Design review of a nanobody against an actinomycete isomerase-domain protein

The surface covered by the nanobody consisted mostly of loops, with some helical stretches, and mixed glutamates with aliphatic and aromatic side chains. It belonged to a mycothiol-dependent maleylpyruvate isomerase metal-binding domain-containing protein from Actinomycetes. Every structure here, like every gain, loss or tie, was computed rather than measured.

Target sequence, possibly a single domain: MEHEFDVLTGIERSVQMVGRLVAGIREEEWPAASPCEEWSVRDVLNHVVGGMRIFVAELTGRAPEAEHEADWLGLDPQGAFTEAAELDLAAWRGSDAMAGMVTISLGTLPASFAAVIHLLELVGHGVDLAVATEQIDLLDERLCEDVLELLAGMGGLDAYRVPGVFGSEVQVDSDALAHARLAGYLGRHAVPAPASVASWEVVAT

Starting nanobody (VHH): QLQLVESGGGLVQAGGSMRLSCAASRNISDNSVGWHRQAPGKQRELVAKIGSGRTEYADSVKGRFTISRDNTKNTVYLQMNSLKVEDTAVYYCAARALILGFRYWGQGTQVTVSS

Here is the predicted structure of the unmutated complex.
Amino acid sequence: MEHEFDVLTGIERSVQMVGRLVAGIREEEWPAASPCEEWSVRDVLNHVVGGMRIFVAELTGRAPEAEHEADWLGLDPQGAFTEAAELDLAAWRGSDAMAGMVTISLGTLPASFAAVIHLLELVGHGVDLAVATEQIDLLDERLCEDVLELLAGMGGLDAYRVPGVFGSEVQVDSDALAHARLAGYLGRHAVPAPASVASWEVVAT
Amino acid sequence: QLQLVESGGGLVQAGGSMRLSCAASRNISDNSVGWHRQAPGKQRELVAKIGSGRTEYADSVKGRFTISRDNTKNTVYLQMNSLKVEDTAVYYCAARALILGFRYWGQGTQVTVSS
Repeated sequence: MEHEFDVLTGIERSVQMVGRLVAGIREEEWPAASPCEEWSVRDVLNHVVGGMRIFVAELTGRAPEAEHEADWLGLDPQGAFTEAAELDLAAWRGSDAMAGMVTISLGTLPASFAAVIHLLELVGHGVDLAVATEQIDLLDERLCEDVLELLAGMGGLDAYRVPGVFGSEVQVDSDALAHARLAGYLGRHAVPAPASVASWEVVAT
Repeated sequence: QLQLVESGGGLVQAGGSMRLSCAASRNISDNSVGWHRQAPGKQRELVAKIGSGRTEYADSVKGRFTISRDNTKNTVYLQMNSLKVEDTAVYYCAARALILGFRYWGQGTQVTVSS
């Protein structure tokens, strides 16, 4: 295949990876700080679920039920993720999903490009969740490598490192695992602290 | 690159008012924008944020502070009324990027409330 990587398969793999992580989040971990400054584990997952729900609405020609920063998780974060993930995969598997345009806060974009953005959101925040909940071993390192290869094949992210879209790259050792190299490429530190993870608090508002 | 510049800080007597401004170098109407503060020796804390269609406030400032935005000027404001000595801090404006939730910070403006 000329394509090194099928984006829909990538979305499916990333949803499965995030699903394993979400299933392993303990009750005391929801308020814990994440690599996203000032976001708790709960805040990160809420952002992921909100994104899924907004893409579902856009792909199915409906208005989103709420804005991205609404509380999508409610009282059952794991159930909320499971429901959103099922709807998200069904919408992206639709026969015309990749053929059209979607309108999101970045603007009106080809759905095929929006799918790449969705994949990066899922995998990037998957790493954030794994770091924050000490579940690095559940990350799909091959998926992280495949995403790095996809980005390189597209000419990298430098054309898209514009203010308010993508952050600056964080340098990471070339010998680091794929999840850490991907996180650095996306502009984030994802190196877990082995035994001293209670070093900061994020105050929820 | 996106730049945020805070202004409007300074010295004010307790009970007084002050308005902070956060000017962005680009359109930020779709970004979530927040004001944070850091008092000496304390952790930085969220004070107020404005997203699409809603605002949120820390309990310590509810009823006294108001966040607003003027999208024609790419500017977010923090109106601070009934100021207390405890409000003394460096105040920072921050916007979240549209992808992966990166936060972009201004350099901060000092607010000092004298008794």

Each step altered the template, meaning the best design so far. Residues are numbered sequentially along each chain, without an antibody scheme.

1. In silico, G101E in CDR3 lowered the predicted affinity for the target. Neither the starting nanobody nor the variant could be placed reliably on the surface, so no contacts explained the loss. The starting design remained the template.

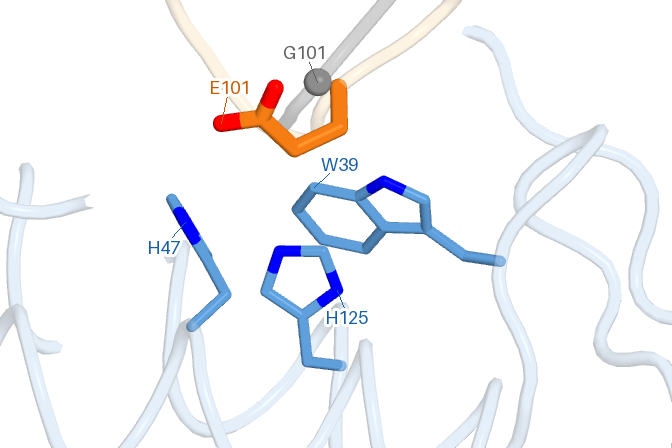
G101E with target W39, H47 and H125, showing the old side chain in gray, the new one in orange and target residues in blue. These views use one predicted model apiece and draw its polar contacts as dashes; the text follows the consensus of the predictions, so the two can differ.

2. E56Y in CDR2 appeared to improve modelled binding. With glutamate here the nanobody had no dependable placement, whereas the tyrosine rested against target A198. Trading a charge for an aromatic ring may have given it a better face to lay against the target. This variant became the template.

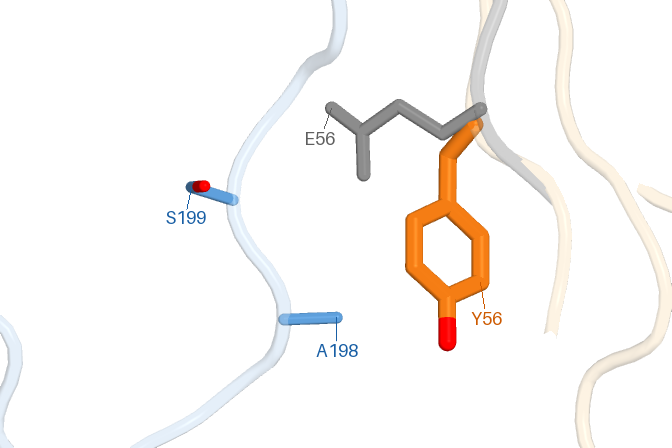
E56Y with target A198 and S199, the old binder overlaid on the new pose.

3. When F102H was applied in CDR3, binding was predicted to strengthen. The phenylalanine had lain across target V165, F166, G167 and L186, while the histidine touched only G167. Elsewhere, binder L2 reached target G164 and binder D30 hydrogen-bonded to the backbone of target H68, although binder H36 and L100 lost target E38 and L120, respectively. The benefit may have come from this resettling, since local packing shrank. The change was carried forward.

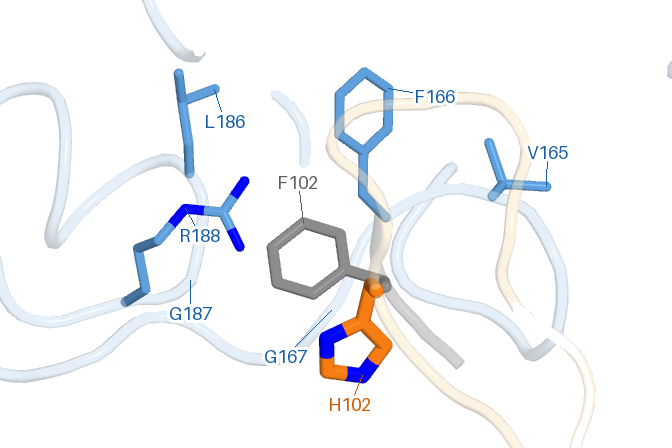
F102H with target V165, F166, G167 and L186.

4. In silico, Y104H in CDR3 lowered the expected affinity. Like the tyrosine, the histidine sat against target P163 and G164, and it added a hydrogen bond to the G164 backbone. Binder D30 switched from target H68 to S105, and binder S32 left target W200. The extra bond apparently did not compensate for a smaller, more polar ring, and Y104 stayed.

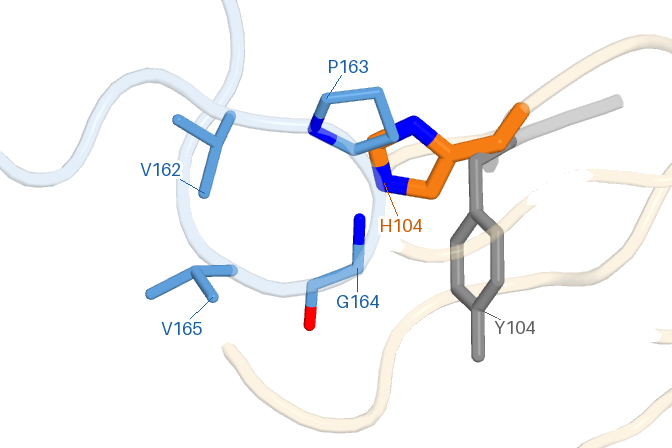
Y104H with target V162, P163, G164 and V165.

5. S32P in CDR1 and S52E in CDR2 together appeared to impair modelled binding. Binder S32 had touched target E69 and W200, and the proline kept only E69. Binder S52 had hydrogen-bonded to target E67, while the glutamate bonded to that residue's backbone and brought two negative charges close together. Repulsion was a plausible cause, though the pairing prevented a firm assignment. Neither change was kept.

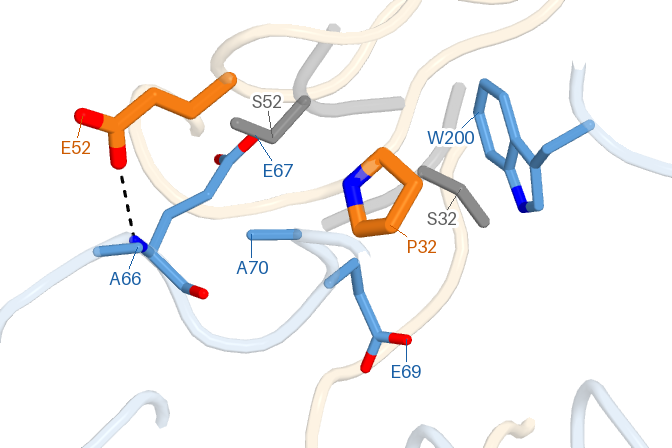
S52E and S32P with target E67, E69, A70 and W200.

6. When R103L was applied in CDR3, predicted binding persisted about unchanged. The arginine had formed salt bridges with target E37 and E38, and the leucine simply leaned on the same pair. Binder H36 gained a hydrogen bond to target E38, which may have offset the loss. Salt bridges also often yield little, because both charges must shed water to form them. The template was left as it was.

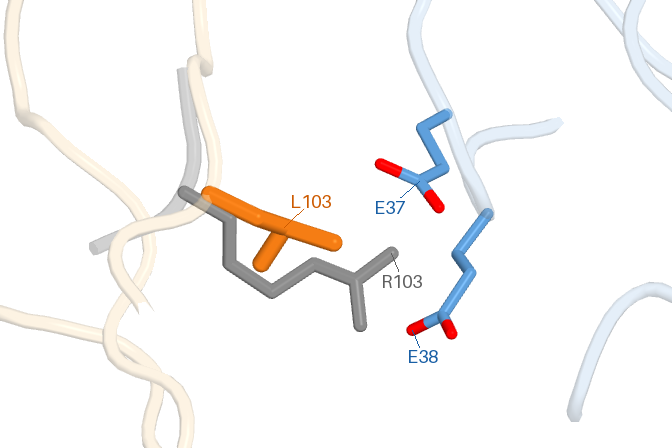
R103L with target E37 and E38.

7. In silico, Y104N sharply lowered the predicted affinity. The asparagine still touched target P163, but it replaced the tyrosine's packing against target G164 with a hydrogen bond to that backbone. Binder L2 lost G164 as well. Taken with step 4, this suggested that the proline and glycine stretch favored a broad ring over a small polar group. The change was dropped.

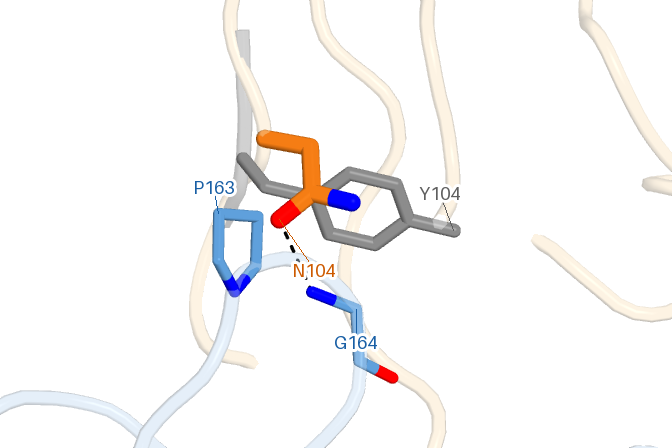
Y104N with target P163 and G164.

8. D30N in CDR1 and G53S in CDR2 together appeared to impair modelled binding severely. At binder position 30, the hydrogen bond moved from the backbone of target H68 to that of S105. Binder G53 had paired backbone to backbone with target V203, whereas the serine found no lasting partner. Binder S52 also lost target E67 and A70. Disturbance of CDR2 may have caused the fall, but neither change was isolated, and the template stood.

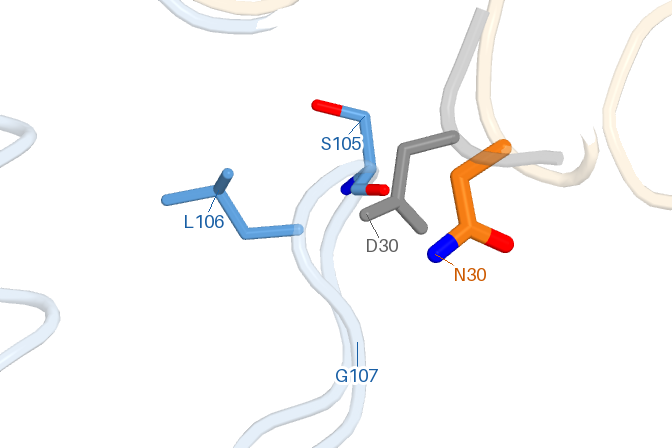
D30N with target S105, L106 and G107, the old binder overlaid on the new pose.

9. When K49P was applied in CDR2, binding was predicted to weaken greatly. The lysine had lain against target W200, and with proline the nanobody no longer had a reliable position. Proline removes a backbone hydrogen-bond donor and restricts the chain, so it may have distorted the base of CDR2 besides removing that contact. K49 was retained.

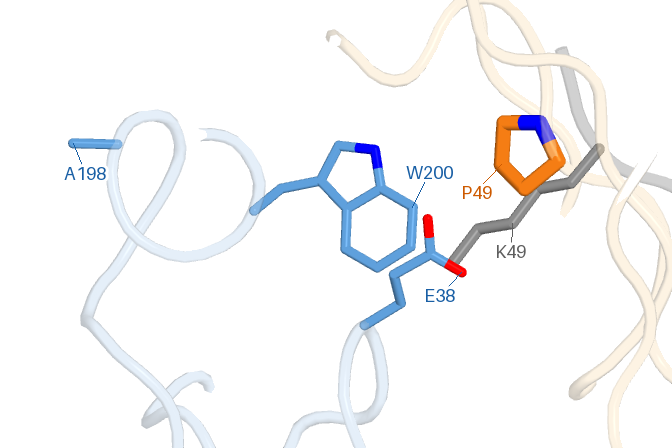
K49P with target E38, A198 and W200.

10. In silico, R54T in CDR2 lowered the expected affinity by a wide margin. The arginine had hydrogen-bonded to the backbone of target E69 and rested on W200, despite lying near the like charge of target R42. The threonine variant could not be placed with confidence. Its short side chain probably lacked the reach for those contacts, and R54 stayed.

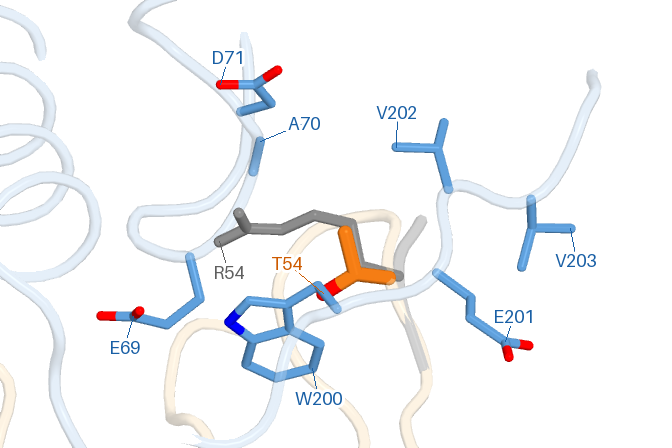
R54T with target E69, A70 and W200, the variant overlaid on the earlier pose.

11. Y104F appeared to have essentially no effect on modelled binding. The phenylalanine covered target P163 and G164 as the tyrosine had. Set beside the histidine and asparagine results, this implied that the six-membered aromatic ring mattered and the hydroxyl was dispensable in this pose. The template kept its tyrosine.

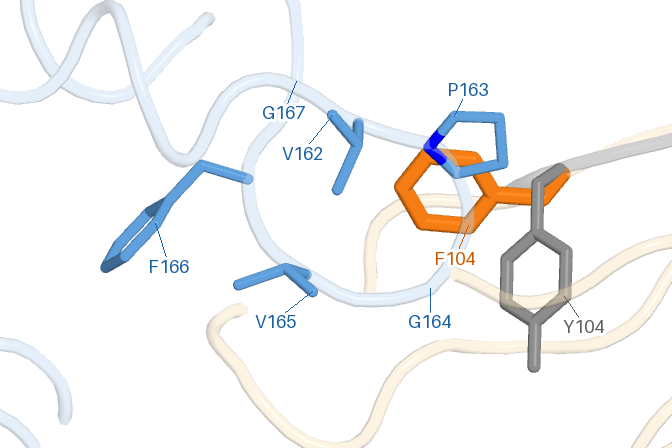
Y104F with the target stretch from V162 to G167.

12. When G101V was applied, binding was predicted to weaken. The glycine had only grazed target C36, W39 and H125, while the valine pressed against target C36, W39 and H47. Meanwhile, binder D30 and S32 lost target H68 and W200, respectively. The added bulk may have nudged the nanobody aside, or CDR3 may have needed glycine's backbone freedom. The change was set aside.

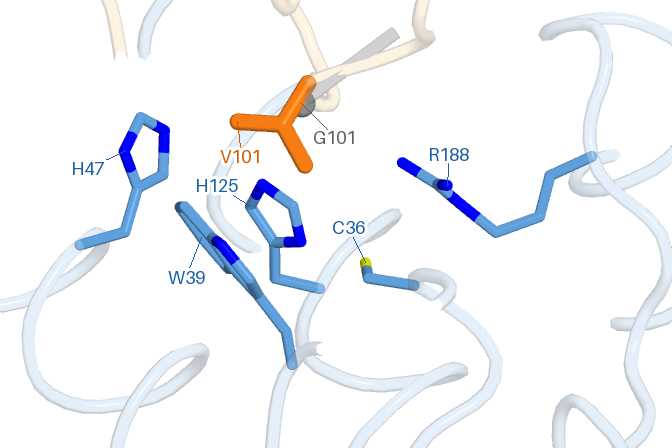
G101V with target C36, W39, H47 and H125.

13. In silico, I99F in CDR3 lowered the predicted affinity. The isoleucine had nestled among target L106, I117, V165 and F166, a wholly hydrophobic group. The phenylalanine lost V165 and extended to target I104 and E121, while neighboring binder L98 traded a backbone hydrogen bond with target H47 for one with G164. The ring was perhaps too large to fit without rearranging the loop. I99 remained.

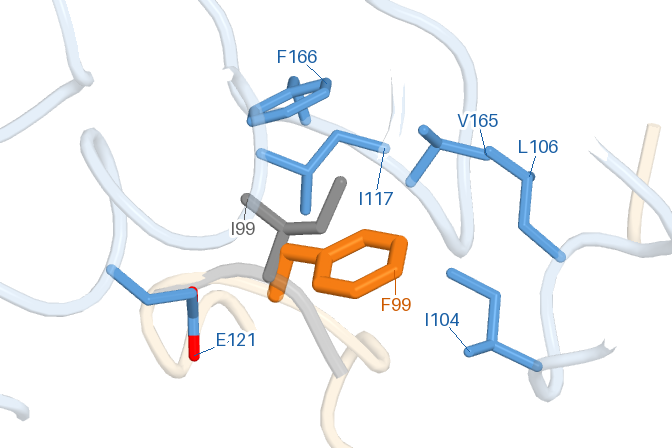
I99F with target I104, L106, I117, E121, V165 and F166.

14. D30N and R103L together appeared to improve modelled binding. Binder N30 bonded to the backbone of target S105 in place of H68, and binder L103 replaced the salt bridges to target E37 and E38 with packing. The pose shifted, bringing binder R26 onto target P163 and giving binder N31 a hydrogen bond to the target G164 backbone, while binder L2, S32 and S52 gave up contacts. R103L alone had been neutral on the same template, so D30N seemed to make the difference, at least alongside the leucine. Both entered the template.

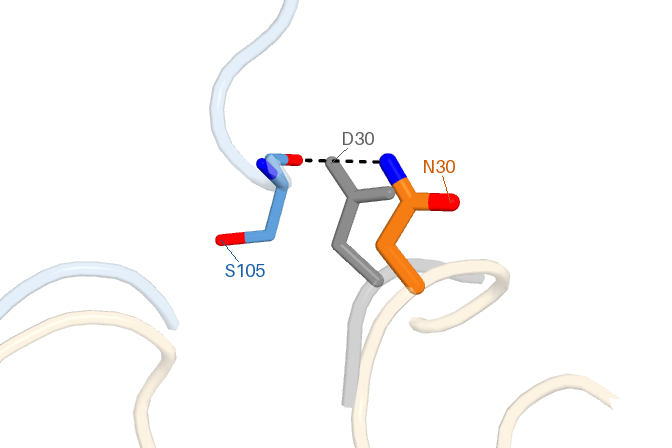
D30N with target S105, the old binder overlaid on the new pose.

15. When Y56H was applied, predicted binding held about level. The tyrosine now lay against target W200, whereas the histidine made no persistent contact. Binder Y104 picked up packing against target G164, which may have balanced the loss. Y56 was kept.

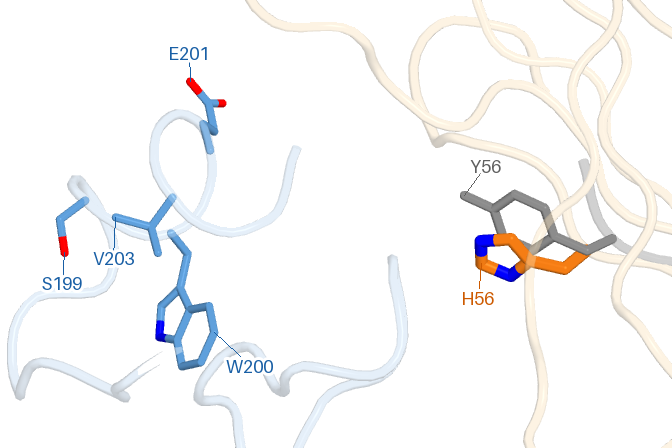
Y56H with target S199, W200, E201 and V203.

16. In silico, S32P and G53S together raised the expected affinity. Binder S32 had only brushed target E69, and the proline settled against it. Binder G53 had no stable partner in this template, while the serine's backbone hydrogen-bonded to target E67. Binder Y104 gained a bond to the target G164 backbone, although binder R54 lost a salt bridge to target E67. Neither change could be credited alone. Each had earlier belonged to a losing pair, suggesting that its partner or the pose mattered. Both were adopted.

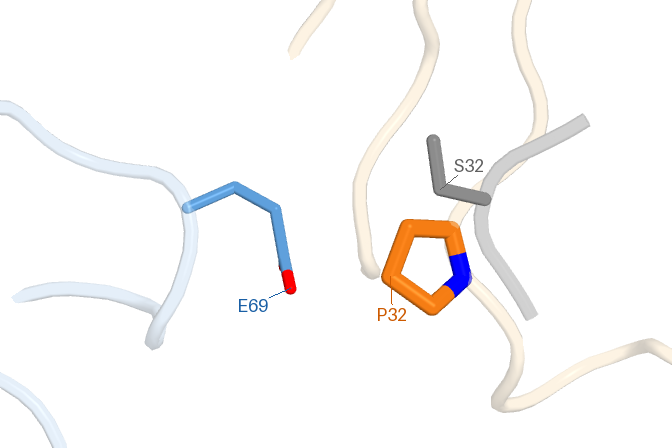
S32P with target E69.

The design from step 16 was the best overall, carrying D30N, S32P, G53S, E56Y, F102H and R103L. Its predicted binding was far better than that of the start, and its interface was modelled with confidence.

Final nanobody: QLQLVESGGGLVQAGGSMRLSCAASRNISNNPVGWHRQAPGKQRELVAKIGSSRTYYADSVKGRFTISRDNTKNTVYLQMNSLKVEDTAVYYCAARALILGHLYWGQGTQVTVSS

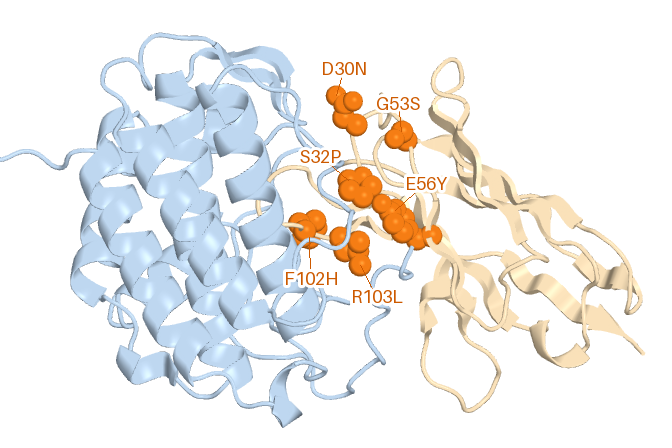
The whole final complex, with the target in pale blue, the binder in pale orange and side chains that differ from the start as orange spheres.

The predictions favored a binder anchored by aliphatic side chains in CDR3. Binder L98 and I99 paired their backbones with the target loop at G164 and V165, with I99 also set against target I117 and F166. Binder L100 lay against target E121, G124, H125 and L186. Around this core, the models preferred isoleucine over phenylalanine at binder position 99, glycine at 101, histidine over phenylalanine at 102, and tyrosine or phenylalanine at 104.

The acidic loops were met mainly by hydrogen bonds and packing, with no evident need for salt bridges. Binder L103 and W105 covered target E37 and E38, binder S52, S53, R54 and Y56 bonded to target E67, and binder P32 rested on target E69. Binder Y56 also reached target W200, though histidine had been tolerated there in the preceding template. Alongside L103, the predictions favored asparagine at binder position 30, facing the backbone of target S105.

The predictions argued against glutamate or valine at binder position 101, smaller polar residues at 104, proline at 49 and threonine at 54, and less certainly against an acid at 52 beside target E67. They also favored judging changes in combination, since several that belonged to neutral or losing variants later formed part of the best design.